The target is the SseB protein C-terminal domain-containing protein of Arenimonas oryziterrae, possibly a single domain of it: MSAEWEQLDRTAKSAMTAVLKKYRDVQCAYLLKRFDEGGVSHFTLSIVFDGEANSEAINAAISAFAGVAPPEKELEVLLLTPDLQRKVIAQAKAEPFYVRD

The starting binder is a nanobody of 118 residues: QVQLVESGGGLVRPGGSLRLSCAASGSTDNIYRMGWYRQAPGKQRELVARILFVGITEYADSVKGRFTISRDNAKNAVYLQMNSLKPEDTAVYYCNALQIRGDLYDYWGQGTQVTVSS

Predicted structure:
Amino acid sequence: MSAEWEQLDRTAKSAMTAVLKKYRDVQCAYLLKRFDEGGVSHFTLSIVFDGEANSEAINAAISAFAGVAPPEKELEVLLLTPDLQRKVIAQAKAEPFYVRD
Amino acid sequence: QVQLVESGGGLVRPGGSLRLSCAASGSTDNIYRMGWYRQAPGKQRELVARILFVGITEYADSVKGRFTISRDNAKNAVYLQMNSLKPEDTAVYYCNALQIRGDLYDYWGQGTQVTVSS
């Protein structure tokens, strides 16, 4: 992973954590790099909620990412149910960048 | 690494049918999503249909009711049944797989040509 993507990864996670902690229904969040044959193509955000997805929390995280990312760096959102998160993300060894207390 | 091999493309008249197949091989653990995208000359690649490991599907509006995606998890294969084909369906169709391995990994096949001639 290039230094540019690594710096953006750290900066984006910090910015999104600051906004996500304001939303009590957010359980955890993942920021995953999307790789294709040309290397990293964009980031994918996935947020796990207690219940129904909260569009305000999602939009706040998107805005936080946009505030620190160059305009060419795209963010994709992938919604996971708690059951799917357990079976796919945890078994695939994905780690959250934010977990609610 | 995952390798994707498509088959089933060809030339067909409007109103006809084709069935595309794609098989994944290699390190195929945790393939979360498979799907079909298409690209006509001079256009951007667009989603046609995709299916999650758990069977949830999504279709482009332009193909709903005509195309059906299905998946065989034991074979790591995905299929696209294309009925009532129209000239605007003419494109190279690409198989895609999304693997979760700490991060997300996209794999693409070489593509198969579908031509619907009036």
């Amino acid at each position: 992973m290039s230094a540019e993507w690594e710096q953006l990864d750290r900066t984006a996670k910090s910015a999104m954590t600051a906004v996500l902690k304001k939303y009590r229904d957010v359980q955890c969040a993942y920021l995953l790099k999307r790789f294709d044959e040309g290397g990293v193509s964009h980031f994918t955000l996935s947020i796990v909620f207690d219940g129904e997805a909260n569009s305000e929390a999602i939009n706040a995280a998107i805005s936080a990412f946009a505030g620190v990312a160059p305009p060419e760096k795209e963010l994709e959102v992938l919604l996971l149910t708690p059951d799917l998160q357990r079976k796919v993300i945890a078994q695939a060894k994905a780690e959250p960048f934010y977990v609610r207390d | 690494q995952v390798q994707l091999v498509e088959s089933g493309g060809g030339l067909v008249r409007p109103g006809g049918s084709l069935r595309l197949s794609c098989a994944a091989s290699g390190s195929t653990d945790n393939i979360y999503r498979m799907g079909w995208y298409r690209q006509a000359p001079g256009k951007q690649r667009e989603l046609v249909a995709r299916i999650l490991f758990v069977g949830i599907t999504e279709y482009a509006d332009s193909v709903k009711g005509r195309f059906t995606i299905s998946r065989d998890n034991a074979k790591n294969a995905v299929y696209l049944q294309m009925n009532s084909l129209k000239p605007e369906d003419t494109a190279v169709y690409y198989c895609n797989a999304l693997q979760i391995r700490g991060d997300l990994y996209d794999y693409w096949g070489q593509g198969t040509q579908v031509t619907v001639s009036s």

The site combines strands of the target (Leu32 to Glu37, Thr44, Glu76 and Leu78) with a helical surface from Asp83 to Gln91 and the loop residues beside it. At the outset, the binder's CDR3 forms backbone hydrogen bonds with target Lys33, Phe35 and Ala92, while CDR1 and CDR2 both reach target Leu84. Residues are numbered sequentially along each chain, not by an antibody scheme.

All structures and outcomes here are computed rather than measured, and real binding may differ. Each step makes a substitution in the best binder so far, called the template.

## Step 1: Arg101→Leu

Arg101→Leu, in CDR3, ranks worse than the starting design. The arginine only grazes target Ala92, yet with leucine the binder can no longer be placed with confidence. So slight a contact does not explain the loss, and Arg101 stays.

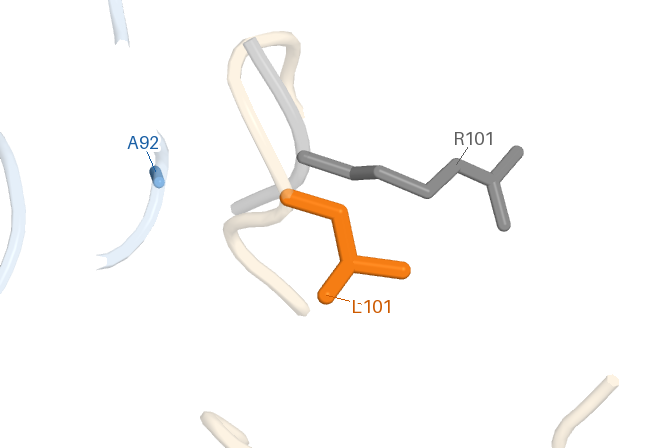
Arg101→Leu beside target Ala92, with the old side chain in gray, the new one in orange and the target in blue. These views use one predicted model apiece and draw its polar contacts as dashes; the discussion ignores those that don't recur across predictions.

## Step 2: Asp103→Leu

Asp103→Leu is expected to reduce affinity. This CDR3 aspartate forms a salt bridge with target Lys33, hydrogen-bonds to its backbone, and rests against both it and target Phe35. A leucine side chain can make neither polar interaction, which may be why the variant has no reliable binding geometry. The template is unchanged.

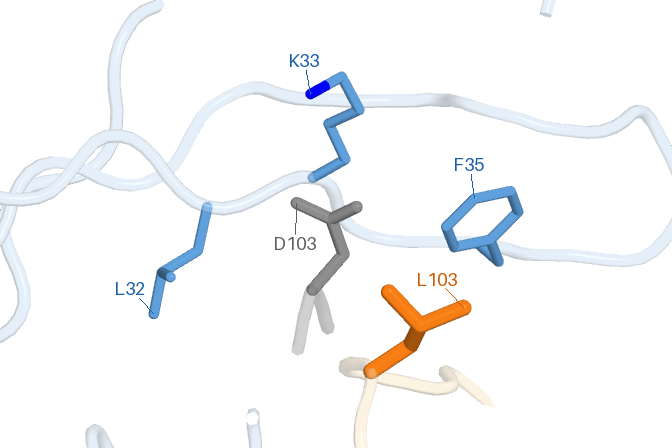
Asp103→Leu with target Leu32, Lys33 and Phe35.

## Step 3: Ile100→Met

With Ile100→Met, predicted affinity is about the same. The CDR3 isoleucine lies against a nonpolar patch made of target Val88, Ile89 and Ala92, of which methionine keeps only Val88. A flexible hydrophobic chain of similar size seems an adequate substitute, but it offers no advantage and is not adopted.

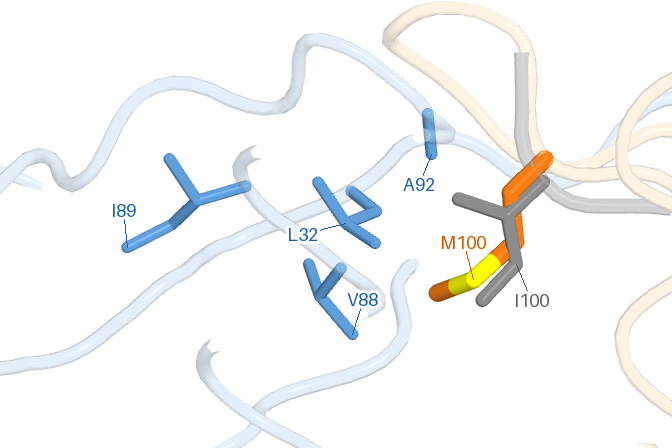
Ile100→Met among target Leu32, Val88, Ile89 and Ala92.

## Step 4: Asn30→Gly

The CDR1 substitution Asn30→Gly brings a predicted loss. Asparagine sits against target Ala92, whereas the glycine variant yields no dependable model of the complex. Removing the side chain may both cost that contact and loosen the loop, since glycine allows more backbone conformations. Asn30 is retained.

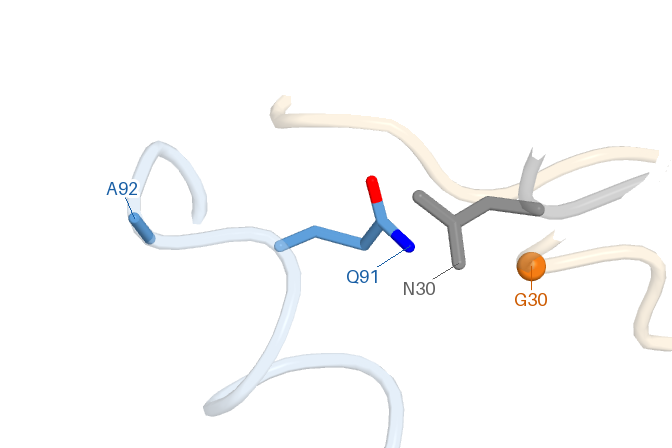
Asn30→Gly near target Gln91 and Ala92.

## Step 5: Tyr32→His

Tyr32→His ranks about level with the template, which stays as it is. In CDR1, the tyrosine covers target Leu78, Leu80 and Leu84, while the smaller, more polar histidine merely brushes Leu78. That this packing can go at no evident cost suggests that tyrosine gains little from the leucine patch.

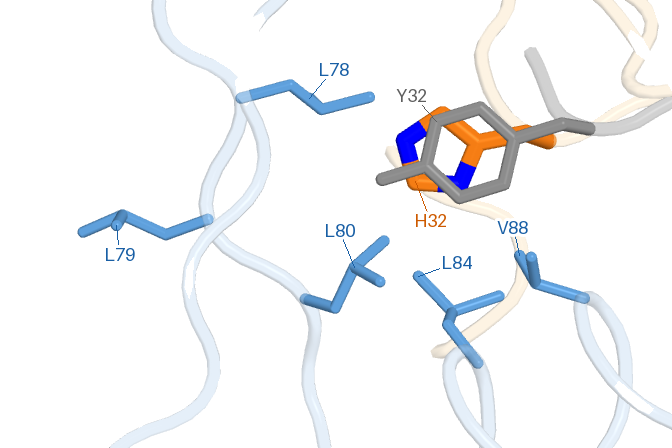
Tyr32→His with target Leu78, Leu80, Leu84 and their neighbours.

## Step 6: Arg33→Ile

Predicted affinity is lower after Arg33→Ile, so the arginine is kept. This CDR1 residue lies close to target Arg34, and removing one of two like charges might seem helpful. Instead, the binder's position becomes uncertain. The starting contacts do not account for this, although a long, charged side chain may have uses that outweigh a nearby repulsion.

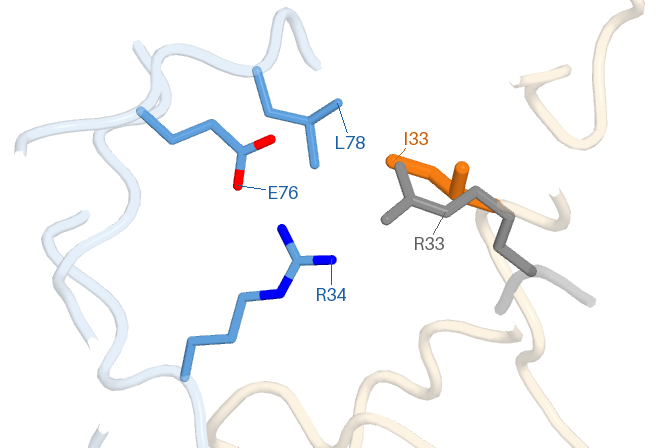
Arg33→Ile alongside target Arg34, Glu76 and Leu78.

## Step 7: Tyr32→Asp

Tyr32→Asp ranks worse and is set aside. It puts a carboxylate where the tyrosine ring meets target Leu78, Leu80 and Leu84, and no convincing complex emerges. Because histidine is tolerated here, lost packing alone is an unlikely cause. More probably, a charge is costly to strip of water against a nonpolar surface.

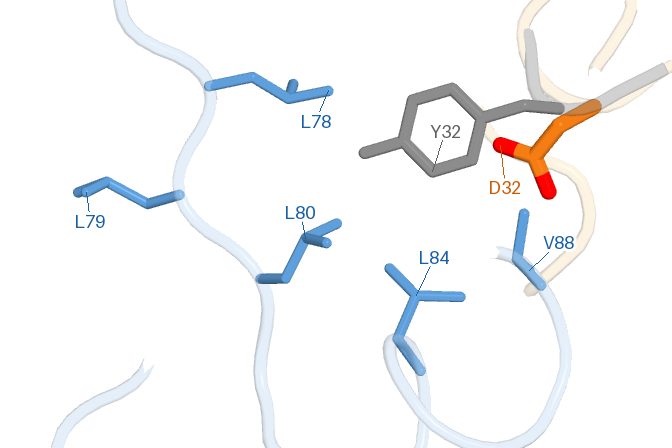
Tyr32→Asp, laid onto the template's pose, with target Leu78, Leu80, Leu84 and their neighbours.

## Step 8: Asp103→Asn

Asp103→Asn gives a predicted loss. Asparagine has nearly the shape of aspartate and can still hydrogen-bond, but it cannot form the salt bridge with target Lys33, and the variant has no well-defined placement. Together with the leucine result, this points to the negative charge as the useful feature. Asp103 remains.

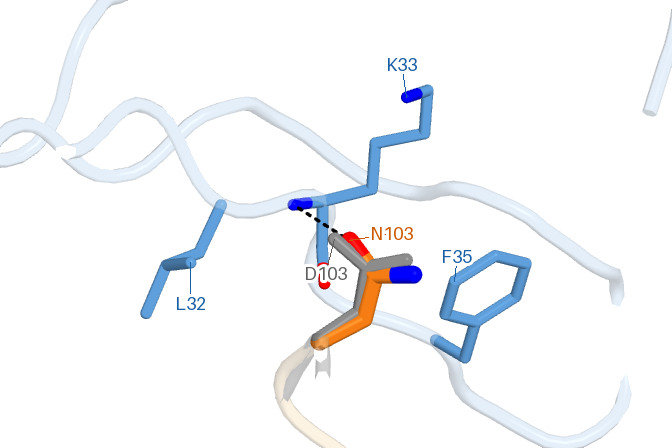
Asp103→Asn beside target Leu32, Lys33 and Phe35.

## Step 9: Tyr32→Ile

Tyr32→Ile is expected to enhance affinity, and the variant becomes the template. Isoleucine keeps contact with target Leu78 and Leu84, gives up Leu80, and the binder shifts on the site. Binder Asn30 now hydrogen-bonds to target Lys87, and binder Phe53 settles against target Asp83 and Lys87. In exchange, binder Gly102 loses its backbone hydrogen bond with target Ala92, and binder Asp103 loses its salt bridge and hydrogen bond with target Lys33.

A compact aliphatic side chain plausibly suits the leucines better than a ring or a charge, and may let CDR1 and CDR2 engage the helix more closely. The benefit could therefore come as much from the new seating as from the isoleucine's own contacts.

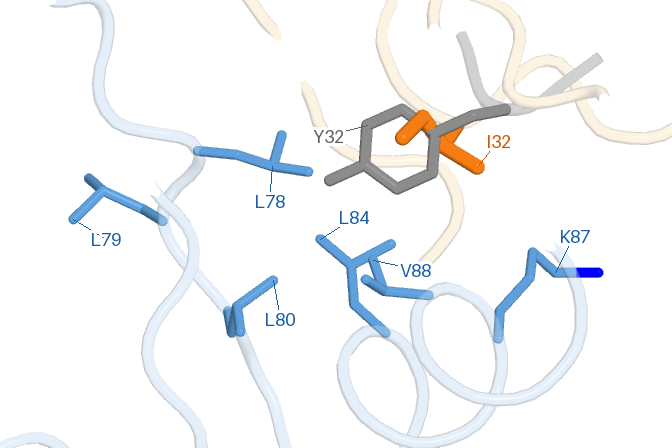
Tyr32→Ile with target residues including Leu78, Leu80, Leu84 and Lys87.

## Step 10: Leu104→Val

Leu104→Val ranks far worse than the new template and is dropped. This CDR3 leucine nestles among target Leu32, Arg34 and Thr44, while its backbone pairs with target Lys33 and Phe35. With valine, the prediction settles on no trustworthy arrangement. Being shorter and branched nearer the backbone, valine probably cannot fill the same space, so hydrophobicity alone appears insufficient.

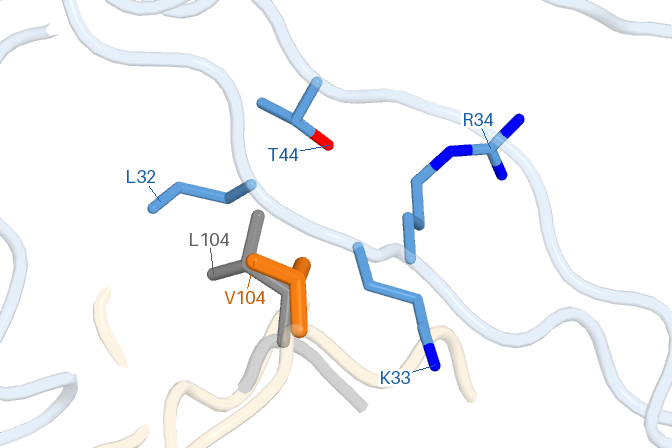
Leu104→Val among target Leu32, Lys33, Arg34 and Thr44.

## Step 11: Asp106→Asn

Asp106→Asn produces a large predicted gain and is carried forward with Ile32. The CDR3 aspartate forms a salt bridge with target Arg34, but also presses against the negatively charged target Asp36. Asparagine keeps the packing against both, along with the backbone hydrogen bond to target Phe35, and trades the salt bridge for a hydrogen bond to Asp36.

Elsewhere, binder Asn30 gains a hydrogen bond to target Gln91, and binder Arg33 is no longer close to target Arg34. The framework also joins in, as binder Arg45 forms a salt bridge with target Glu37 and binder Trp108 a hydrogen bond with target Asp36. A likely reading is that repulsion from Asp36 outweighs the original salt bridge, and that relieving it lets a wider surface engage.

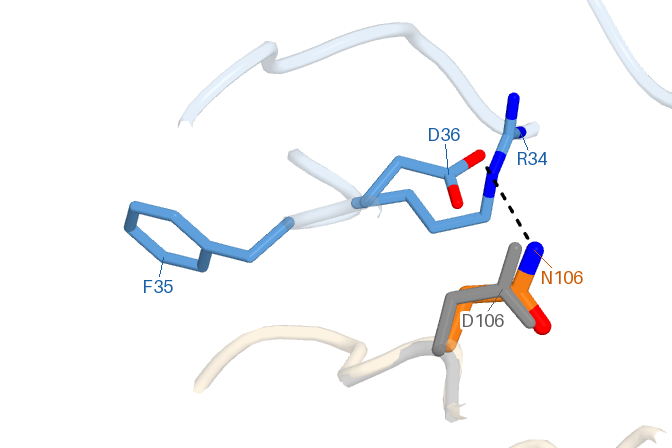
Asp106→Asn next to target Arg34, Phe35 and Asp36.

## Step 12: Ile100→Tyr

Predicted affinity is far lower with Ile100→Tyr. In the current template, the isoleucine fits against target Val88, Gln91 and Ala92, but the tyrosine variant cannot be positioned reliably. Given the earlier tolerance of methionine, the space probably accepts a medium-sized nonpolar chain but not a bulky, rigid ring. Ile100 stays.

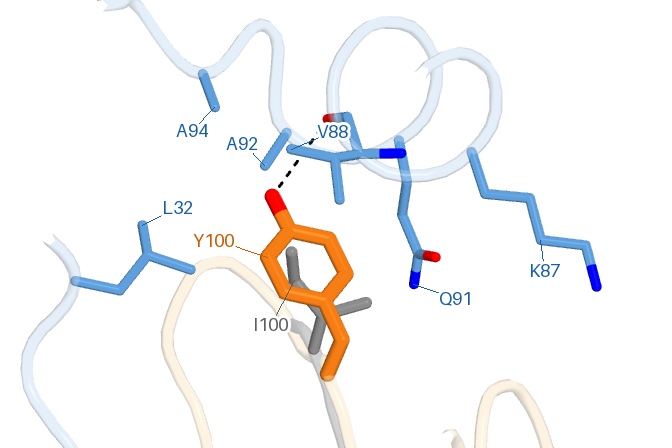
Ile100→Tyr with target Val88, Gln91, Ala92 and surrounding residues.

## Step 13: Ile56→Arg

Ile56→Arg, in CDR2, is expected to reduce affinity sharply and is not kept. Isoleucine leans on target Thr81, whereas arginine makes only glancing contact with target Leu79. Binder Phe53 also comes away from target Asp83 and Leu84, and the salt bridge between binder Arg45 and target Glu37 disappears. The long, charged side chain seems to disturb the fit well beyond its own position.

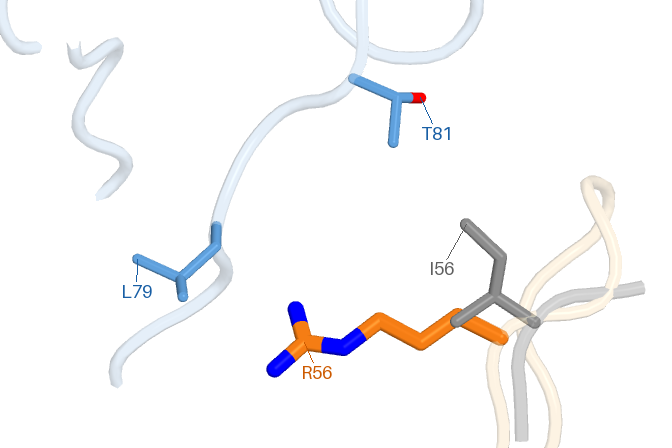
Ile56→Arg near target Leu79 and Thr81.

## Step 14: Gly102→Ala

Gly102→Ala leaves predicted affinity essentially unchanged, and the template keeps glycine. This CDR3 residue now makes backbone hydrogen bonds with target Gln91 and Lys93, while alanine only skims Gln91 and Ala92. Binder Ile100 also loses contact with target Ala92, and binder Trp108 its hydrogen bond to target Asp36. A new backbone hydrogen bond between binder Arg101 and target Ala92 may help offset these losses.

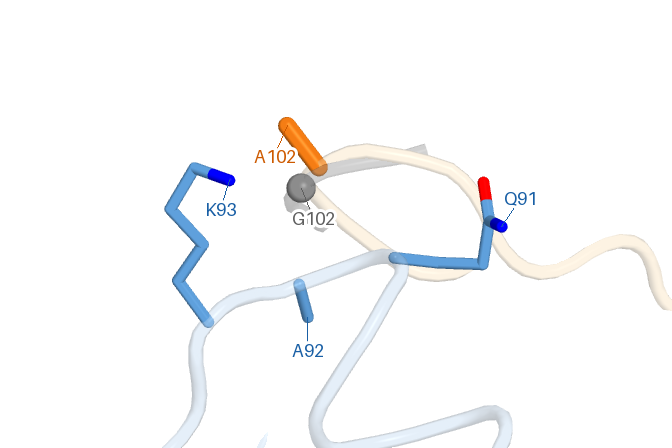
Gly102→Ala beside target Gln91, Ala92 and Lys93.

## Step 15: Tyr105→Arg

Tyr105→Arg causes a large predicted loss and is discarded. The CDR3 tyrosine lies against target Phe35, and with arginine the mode of binding is left in doubt. Although arginine can stack on aromatic rings, it apparently does not replace the packing that tyrosine provides here.

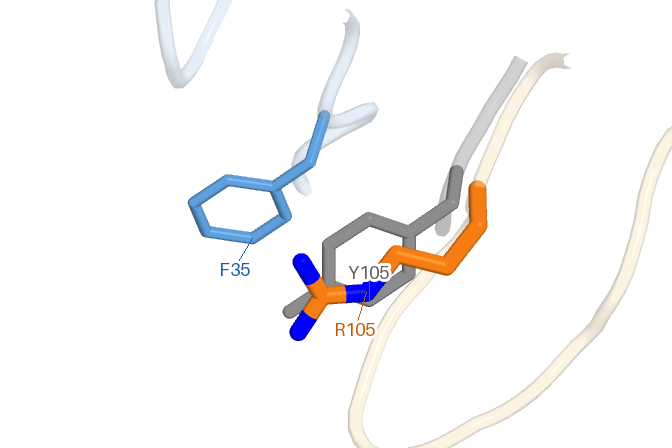
Tyr105→Arg with target Phe35.

## Step 16: Ile56→Ser

Ile56→Ser ranks about the same as the template, so isoleucine remains. The contact with target Thr81 is lost, and serine finds no consistent partner. That contact thus looks dispensable, which suggests that arginine's predicted loss at this position comes from its added bulk or charge.

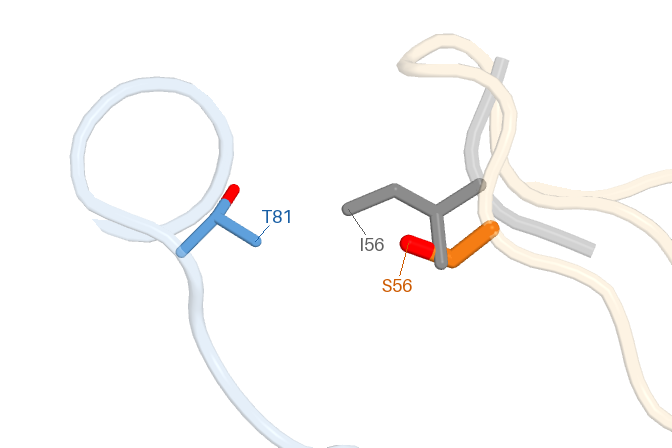
Ile56→Ser with target Thr81.

## Step 17: Asn106→Arg

Asn106→Arg lowers predicted affinity and is not adopted. Arginine preserves the packing against target Arg34 and Asp36 and the backbone bond with Phe35, and it forms salt bridges with target Asp36, Glu74 and Glu76. However, it also brings a positive charge close to target Arg34. Binder Asn30 loses its hold on target Gln91, and binder Arg45 its salt bridge with target Glu37. These costs seem to outweigh the new ion pairs: either charge at position 106 meets a like charge on the target, which neutral asparagine avoids.

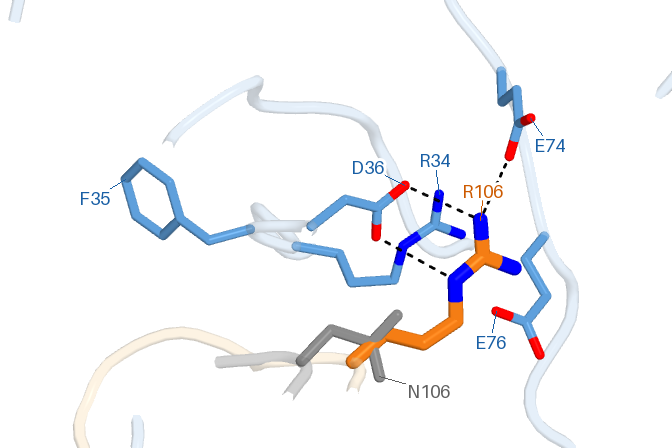
Asn106→Arg among target Arg34, Phe35, Asp36, Glu74 and Glu76.

## Step 18: Tyr105→Leu

Tyr105→Leu ranks far worse, and tyrosine is retained. Leucine offers a nonpolar alternative to the ring that contacts target Phe35, yet the complex is no longer confidently modelled. As both arginine and leucine fare poorly, the position probably depends on a broad aromatic surface, though a role for the hydroxyl is not excluded.

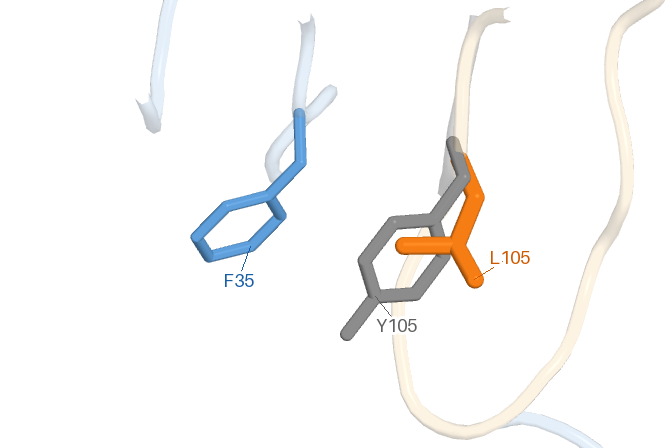
Tyr105→Leu beside target Phe35.

## The design and its interface

The best design carries Tyr32→Ile and Asp106→Asn, ranks far better than the start and has a confidently predicted interface: QVQLVESGGGLVRPGGSLRLSCAASGSTDNIIRMGWYRQAPGKQRELVARILFVGITEYADSVKGRFTISRDNAKNAVYLQMNSLKPEDTAVYYCNALQIRGDLYNYWGQGTQVTVSS

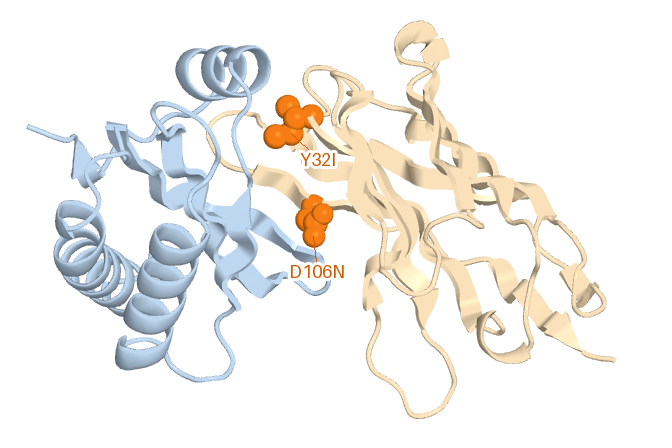
The whole final complex, with the target in pale blue, the binder in pale orange and the side chains changed by Tyr32→Ile and Asp106→Asn as orange spheres.

The predictions favor a binder whose CDR3 backbone pairs with the target strand at Lys33 and Phe35. Along that stretch of the binder, they prefer leucine's reach at 104, an aromatic tyrosine at 105, and a neutral hydrogen-bonding residue at 106, against target Arg34 and Asp36. A negative charge is favored at 103, although this is tested only before the binder shifts, and in the final design its partner is target Lys93.

Against the helix, the predictions favor medium-sized nonpolar side chains at binder positions 32 and 100, supported by Asn30 and Phe53. Binder Arg33 is worth keeping and, like binder Arg50, ends up in a salt bridge with target Glu76. Framework residues Arg45 and Trp108 extend the interface to target Glu37 and Asp36. There is some latitude in the binder for serine at 56 and alanine at 102.

The predictions argue against a charge at binder position 106, aspartate at 32, arginine at 56, a large ring at 100, a shorter chain at 104 and loss of the ring at 105. Glycine at 30 and leucine at 101 are also disfavored. On this target, close shape matching and attention to neighbouring charges are expected to serve better than simply adding salt bridges.